# Designing a minibinder against a YdhR family protein

The target is a YdhR family protein from Alphaproteobacteria.

Target sequence: MPLPLNMEIIDMAIILQVNYTPSAQQDQQSDAARIESAENIAKNVAGLQWKVWISNTTEKLRGGIYLFDDLDSAKAWGEGNLRERLAAGGGTNISITYFEANEKLSAITRATFSKSAIAA

Starting binder sequence: MEKELIKEMKELYALLNKIEVTPEEQEAYSQIVAKFDNILINASNGKASPEELEEAIEELKKTIAALEEKLKKQQ

Folding the sequences together gives this model.
């Protein structure tokens, strides 16, 4: 058995926060297109436990709050081609930020941190 | 080879997103954009074969040409 890296043999769950100012095209994206995207993301994005789709029409913000199993999977999403795809759609002010989730405190307030995310 | 296909698809995807469509066309356009966005997502996750990428590239080229032709007729 190799030397343990630390006593916290834990892949730290990562919250990825994405915000951007949507273009008119992105704002006019249909519900059918959004559902198709959500189904594909749920099926094909490695390490994703859940995503909350968020928007603020008053501040002209759109985005997502994602929970990933670890930093590697979060970075594969956030640093793969996400920024390029958002920019191609005309999005501006693109913000992609990674946070370590405090699982103990968050569980007390009923956040779910499992590889088998709650089936909707 | 796969990297070059992804690069070409990204370039075509950017061109697709610059096409302005009428409000009546917006629903269909949204679904087209989402389709190719999803293929790019899948490619980043190693879930798009070279054949699927080649087919997507050919479809993107045809779709862009069709939309551009349609816009010219509206002028």
């Amino acid at each position: 058995m190799p030397l343990p890296l630390n006593m916290e043999i834990i892949d730290m769950a990562i919250i990825l926060q994405v915000n951007y100012t949507p273009s008119a095209q992105q704002d006019q994206q249909s519900d059918a297109a959004r559902i198709e995207s959500a189904e594909n993301i749920a099926k094909n994005v490695a390490g994703l436990q859940w995503k909350v789709w968020i928007s603020n029409t008053t501040e002209k913000l759109r985005g997502g709050i994602y929970l990933f199993d670890d930093l590697d999977s979060a970075k594969a999403w956030g640093e793969g081609n996400l920024r390029e795809r958002l920019a191609a759609g005309g999005g501006t002010n693109i913000s992609i930020t990674y946070f370590e989730a405090n699982e103990k405190l968050s569980a007390i307030t009923r956040a779910t941190f499992s590889k088998s995310a709650i089936a909707a | 080879m796969e990297k070059e296909l992804i690069k070409e698809m990204k370039e075509l995807y950017a061109l697709l997103n610059k096409i302005e469509v009428t409000p009546e066309e917006q629903e269909a356009y949204s679904q087209i954009v989402a389709k190719f966005d999803n293929i790019l997502i899948n490619a980043s996750n190693g879930k798009a074969s070279p054949e699927e990428l080649e087919e997507a590239i050919e479809e993107l080229k045809k779709t862009i040409a069709a939309l551009e032709e349609k816009l010219k007729k509206q002028q």

All structures and outcomes here are computed, and none is measured in an experiment.

## Along the binder's second helix

Q: The binder's Leu40 rests against the target's Arg85, and its backbone hydrogen-bonds to the target's Asn81. What does L40Y do?

A: The variant is a far poorer predicted binder, and the model cannot place it reliably on the target. Tyrosine's ring may fit badly where leucine sits, though no contacts are available to confirm this. The starting sequence remains the working design.

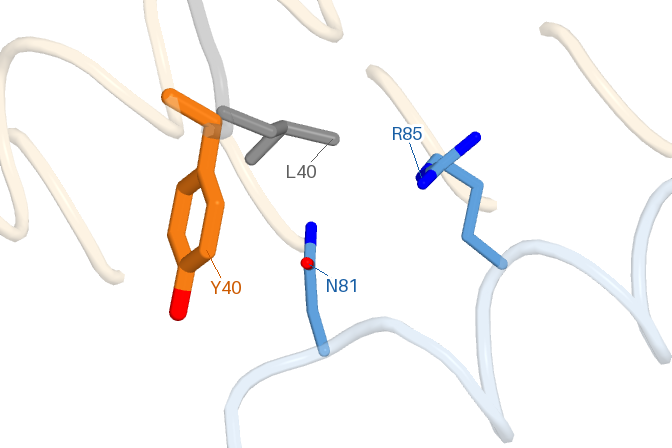
L40Y near the target's Asn81 and Arg85, with the old side chain gray, the new one orange and target residues blue. The close-ups each come from a single predicted structure, whose polar contacts are dashed; the text goes by what most predictions agree on, which may be fewer bonds.

Q: The binder's Glu27 hydrogen-bonds to the target's Ser30. How does E27L compare?

A: It scores about level with the working design and is not kept. Leucine cannot form that bond and only grazes Ser30, which suggests the bond contributes little.

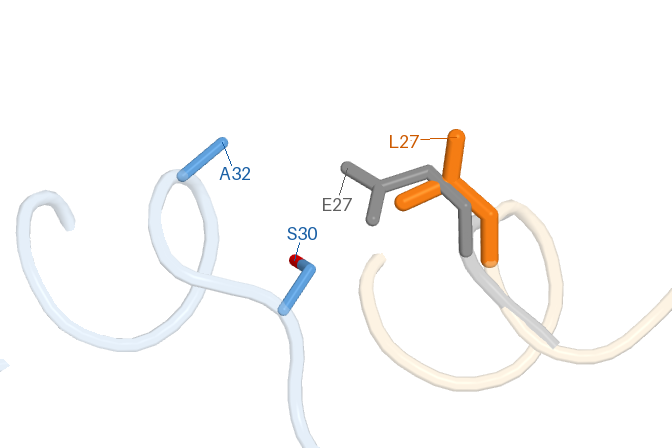
E27L beside the target's Ser30 and Ala32.

Q: The binder's Ile41 lies against the target's Trp77 and Arg85. What happens with I41E?

A: The design is predicted to bind more weakly, so isoleucine stays. Glutamate still touches both residues and adds a hydrogen bond to the target's Asn40. The cost of partly burying a charge beside tryptophan probably outweighs that gain.

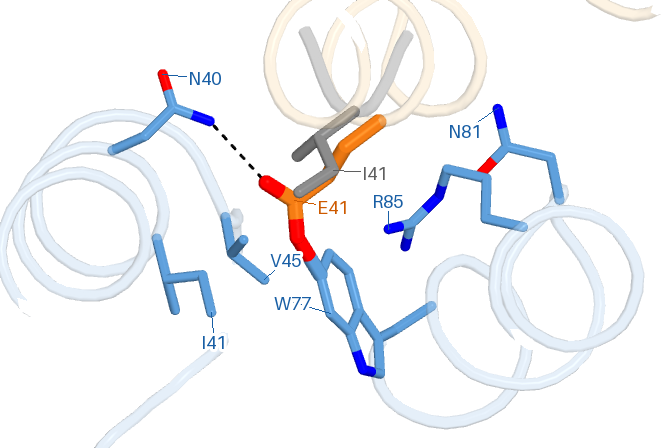
I41E among the target's Asn40, Trp77, Asn81 and Arg85.

Q: The binder's Asp37 sits against the target's Arg85 and forms a salt bridge with it. Where does D37R lead?

A: It scores far below the working design and is dropped. No dependable bound arrangement emerges. The likely cause is that an attraction between opposite charges becomes a repulsion between arginines.

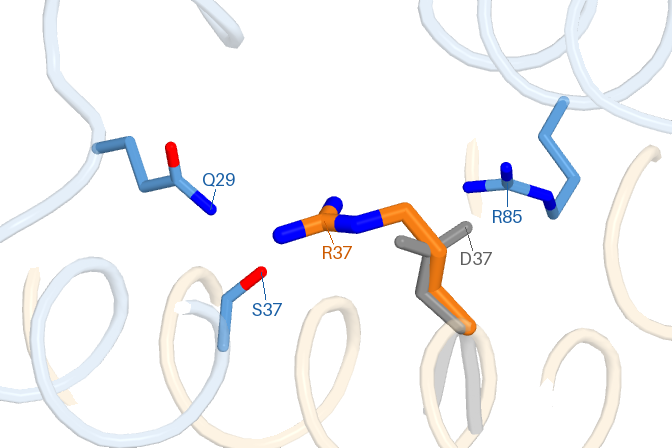
D37R laid onto the earlier design's pose, with the target's Gln29, Ser37 and Arg85.

## Facing the target's Glu36, Asn44 and Asn81

Q: The binder's Gln31 only brushes the target's Ala32, Ala33 and Glu36. What comes of Q31R?

A: The result is a better predicted binder and becomes the working design. Arginine settles against these residues and forms a salt bridge with Glu36. Its length and positive charge seem to turn a loose approach into a useful contact.

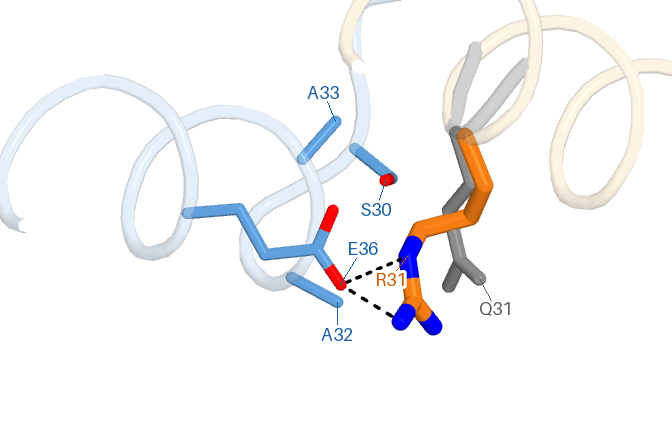
Q31R with the target's Ser30, Ala32, Ala33 and Glu36.

Q: The binder's Asn42 hydrogen-bonds to the target's Asn40 and Asn44, and leans on the latter. How does N42D fare?

A: It is much less likely to bind, by the model, and is set aside. Aspartate hardly reaches either partner, and the binder's Asn45 loses its hydrogen bond to the backbone of the target's Ala46. Aspartate has nearly the same shape as asparagine but is charged and cannot donate a hydrogen bond, which may explain the loss.

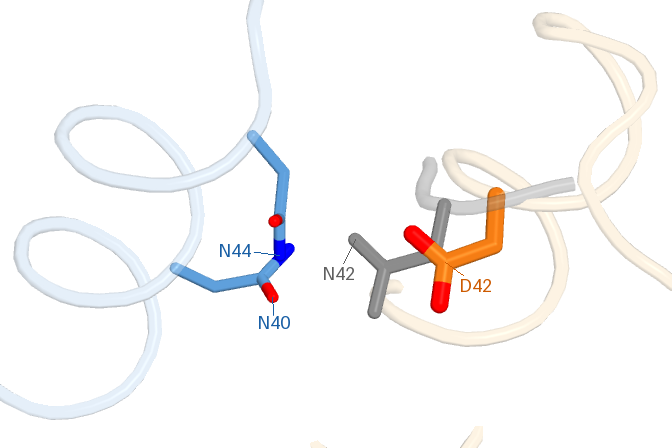
N42D next to the target's Asn40 and Asn44.

Q: The binder's Arg31 lies along the target's Ala32 and Ala33 and pairs with its Glu36. What is the effect of R31N?

A: The variant is expected to be a weaker binder, so arginine stays. Asparagine hydrogen-bonds to the target's Ser30 and the backbone of Ala33, while the binder's Glu27 loses its bond to that serine. These new bonds apparently cannot replace arginine's packing and salt bridge.

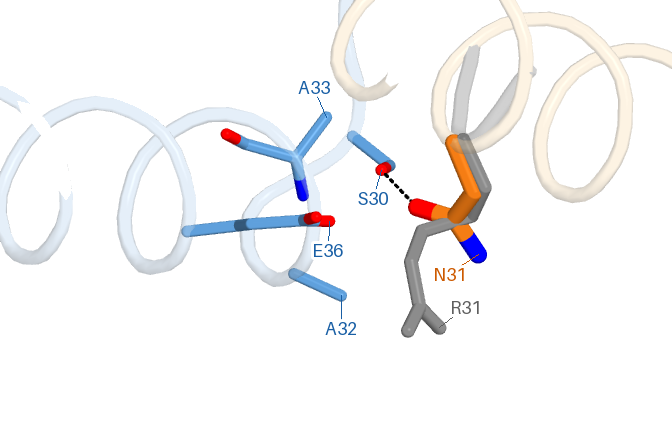
R31N with the target's Ser30, Ala32, Ala33 and Glu36.

Q: This round returns to the binder's Leu40, which contacts the target's Asn81 and Arg85. What does L40N do?

A: It is predicted to bind far more weakly and is not kept. Asparagine preserves both contacts, though the binder's Asn45 shifts its hydrogen bond from the backbone of the target's Ala46 to that of Asn44. The contacts hardly explain so large a drop; leucine's nonpolar surface or its greater helix preference may matter.

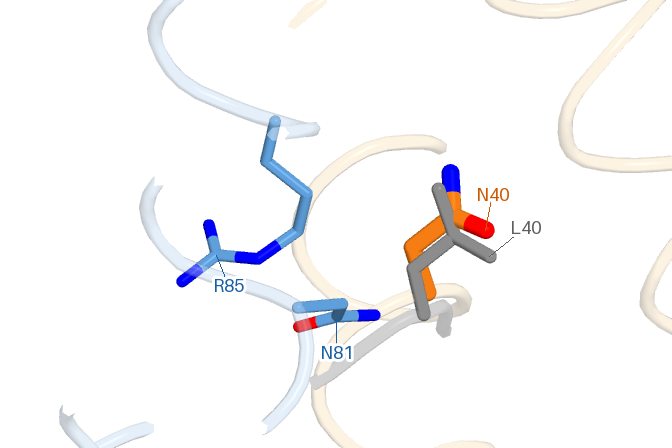
L40N beside the target's Asn81 and Arg85.

## Around the target's Gln25, Gln28 and Arg85

Q: The binder's Gln26 rests on the target's Gln28. How does Q26I compare?

A: Predicted binding is essentially unchanged, and glutamine stays. Isoleucine touches the same residue, so this contact does not seem to need a polar group.

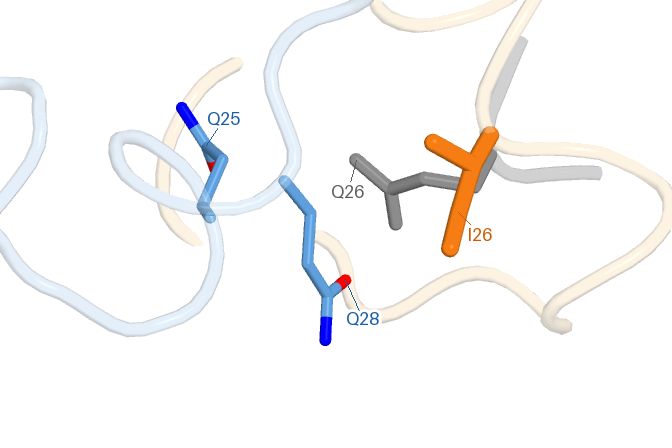
Q26I near the target's Gln25 and Gln28.

Q: The binder's Leu40 still meets the target's Arg85 with its side chain and Asn81 with its backbone. What happens with L40F?

A: It scores far below the working design and is discarded. The model finds no trustworthy placement. Phenylalanine lacks tyrosine's hydroxyl and is nonpolar like leucine, so shape probably matters here as well as hydrophobicity.

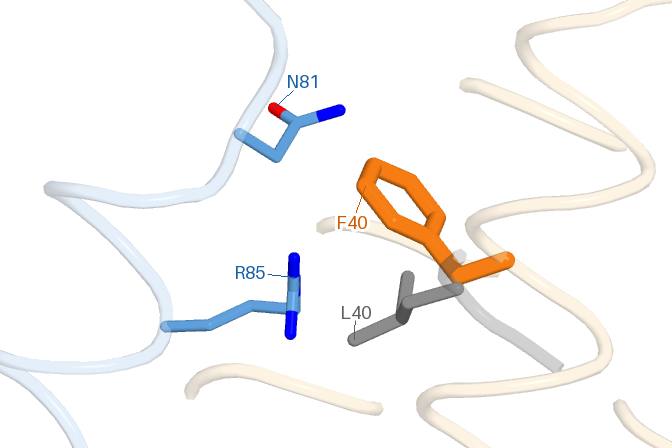
L40F with the target's Asn81 and Arg85.

Q: The binder's Ile19 sits in a loop and has no consistent contact with the target. What comes of I19F?

A: The two designs score about the same, and the swap is not kept. Phenylalanine finds no lasting partner either, presumably because this side chain lies outside the interface.

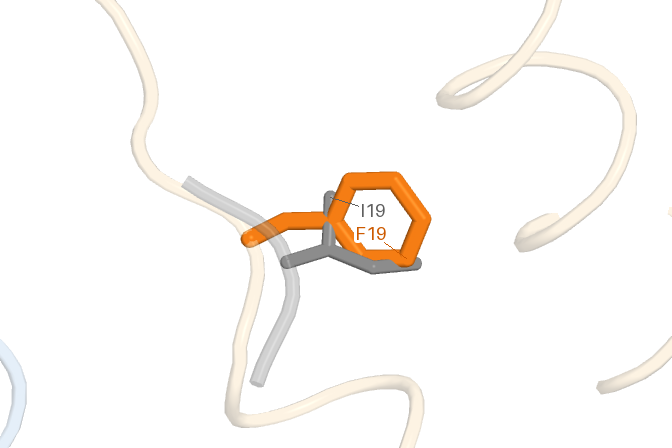
I19F, with no target residue close enough to be drawn.

Q: On the first helix, the binder's Asn17 hydrogen-bonds to the target's Gln25 and touches its Ala88 and Gly89. Where does N17Y lead?

A: It gives a poorer predicted binder, so asparagine stays. Tyrosine lies against the same residues without the hydrogen bond. The binder's Tyr29 also loses its bond to Gln25, while the backbone of the binder's Ile19 gains one. The ring seems to add too little packing to pay for this rearrangement.

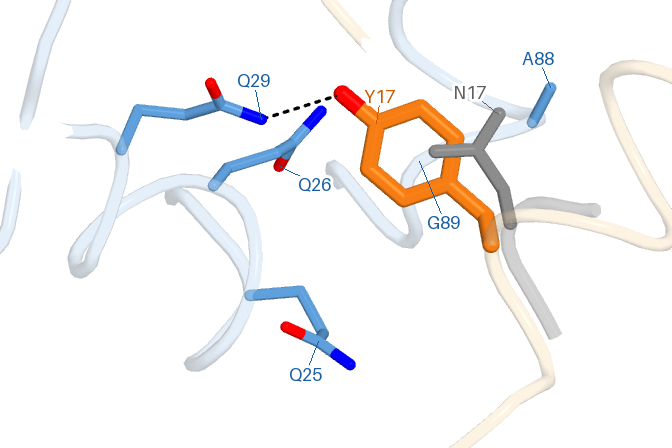
N17Y among the target's Gln25, Gln26, Gln29, Ala88 and Gly89.

Q: The binder's Leu40 contacts the target's Asn81 and Arg85 as before. How does L40Y fare now that the working design carries Arg31?

A: It is again expected to be a much weaker binder and is dropped. This time a bound arrangement emerges, with tyrosine against Asn81 and Arg85, the backbone bond intact, and the binder's Ser44 gaining a bond to Asn81. However, the binder's Asn45 loses its bond to the target's Ala46, and the binder's Lys47 no longer rests on the target's Asn44. The ring may displace this end of the helix.

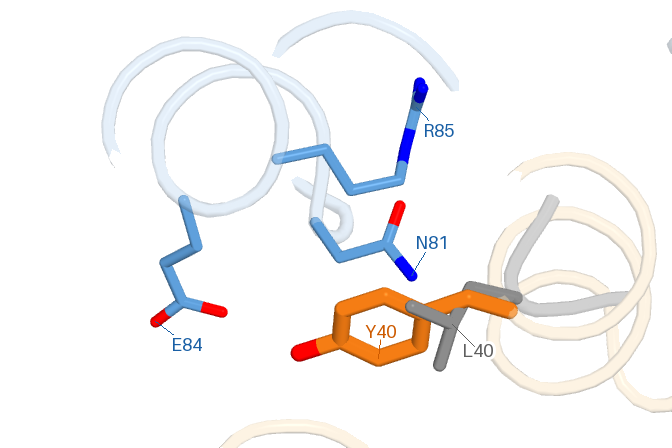
L40Y with the target's Asn81, Glu84 and Arg85.

Q: The binder's Asp37 holds its salt bridge with the target's Arg85. What is the effect of D37Q?

A: The variant is far less likely to bind, by the model, so aspartate stays. Glutamine leaves Arg85 and hydrogen-bonds to the target's Ser37. The binder's Ser44 gains a bond to the target's Asn81, while the binder's Asn45 loses its bond to the target's Ala46. Since neutral and positive replacements both cost so much, the negative charge probably matters.

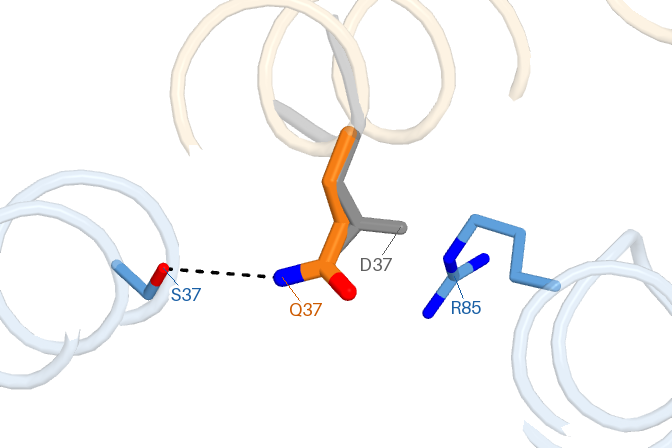
D37Q near the target's Ser37 and Arg85.

Q: The binder's Gln26 still lies against the target's Gln28. What does Q26L do?

A: It scores on a par with the working design, which stays as it is. Leucine keeps the contact just as isoleucine does, suggesting a tolerant position.

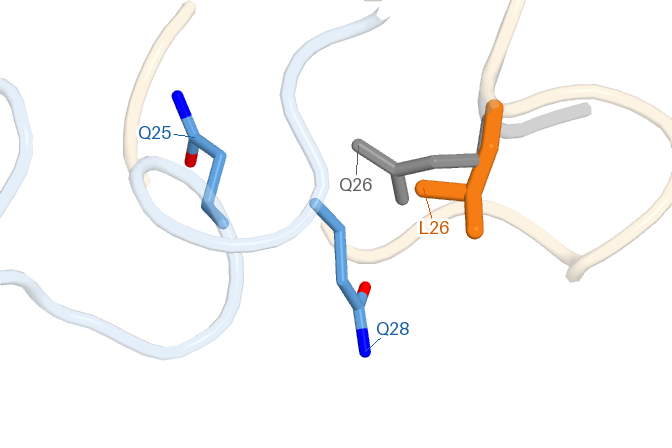
Q26L beside the target's Gln25 and Gln28.

## The binder's first helix

Q: The binder's Asn17 bonds to the target's Gln25 and rests on its Ala88 and Gly89. How does N17W compare?

A: It is predicted to bind more tightly and becomes the working design. Tryptophan covers those residues and also reaches the target's Gln26 and Gln29. As with tyrosine, position 17 and the binder's Tyr29 lose their bonds to Gln25. The binder's own Gln26 now bonds to Gln25 and gives up its packing on the target's Gln28. Tryptophan's broader surface plausibly repays the lost bonds where tyrosine's does not.

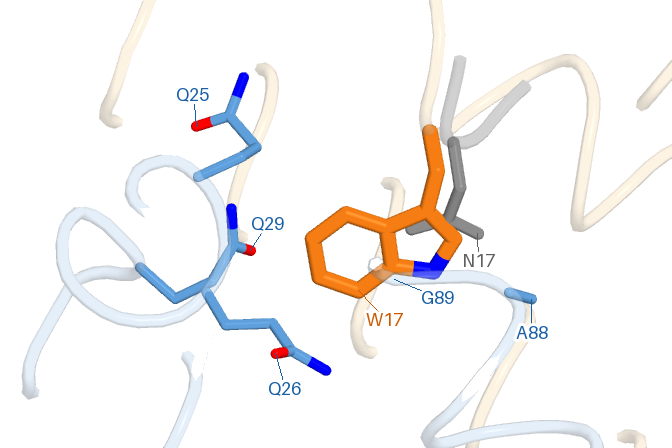
N17W among the target's Gln25, Gln26, Gln29, Ala88 and Gly89.

Q: The binder's Lys10 lies against the target's Glu84 and forms a salt bridge with it. What happens with K10I?

A: It scores above the working design and is carried forward. Isoleucine still touches Glu84, without the salt bridge. The binder's Ala14 now meets the target's Ala88, and the binder's Ile41 meets the target's Ile41. Closer nonpolar packing may be worth more than this charge pair.

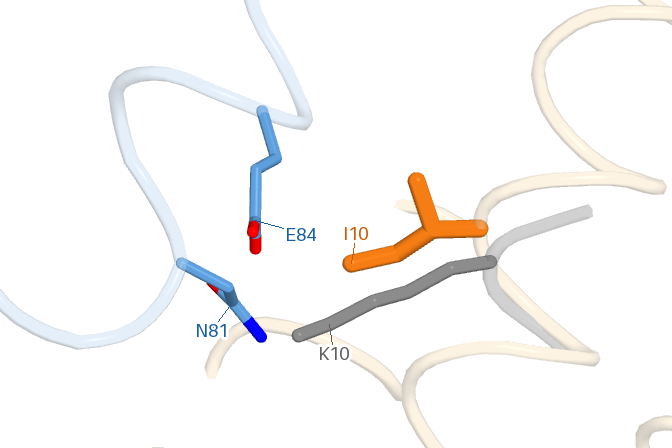
K10I next to the target's Asn81 and Glu84.

## What the predictions favor on this target

The best design overall is K10I+N17W+Q31R, a far better predicted binder than the start, with a confidently modelled interface.

Final binder sequence: MEKELIKEMIELYALLWKIEVTPEEQEAYSRIVAKFDNILINASNGKASPEELEEAIEELKKTIAALEEKLKKQQ

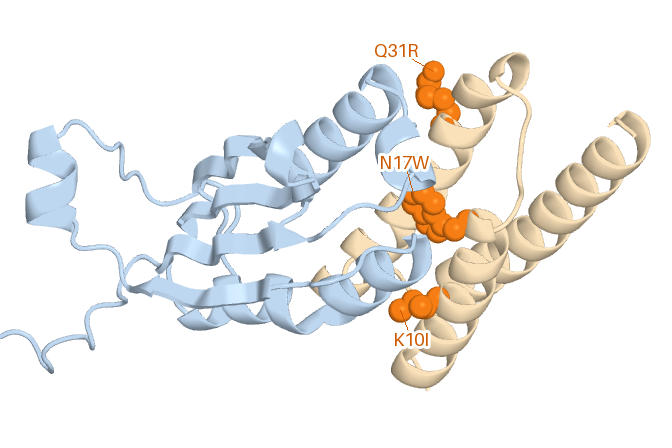
The final complex, with the target pale blue, the binder pale orange and the side chains that differ from the start as orange spheres.

The predictions favor a binder that surrounds the target's Arg85 with an acidic Asp37 and the aliphatic Leu40 and Ile41, the last also touching the target's Trp77. They favor a neutral amide at binder position 42, facing the target's Asn40 and Asn44, and a long, positive arginine at 31 to reach the target's Glu36. On the first helix, they prefer tryptophan at 17, spanning the target's Gln25 region and Ala88, and isoleucine over lysine at 10. Binder positions 19, 26 and 27 tolerate the nonpolar swaps tried.

The modelled results argue against removing the negative charge at binder position 37 or adding one at 41 or 42. They also disfavor aromatic rings or asparagine at 40, asparagine at 31 and tyrosine at 17. Here a new hydrogen bond alone is no sign of stronger predicted binding, especially when it replaces a salt bridge to the target's Arg85 or Glu36.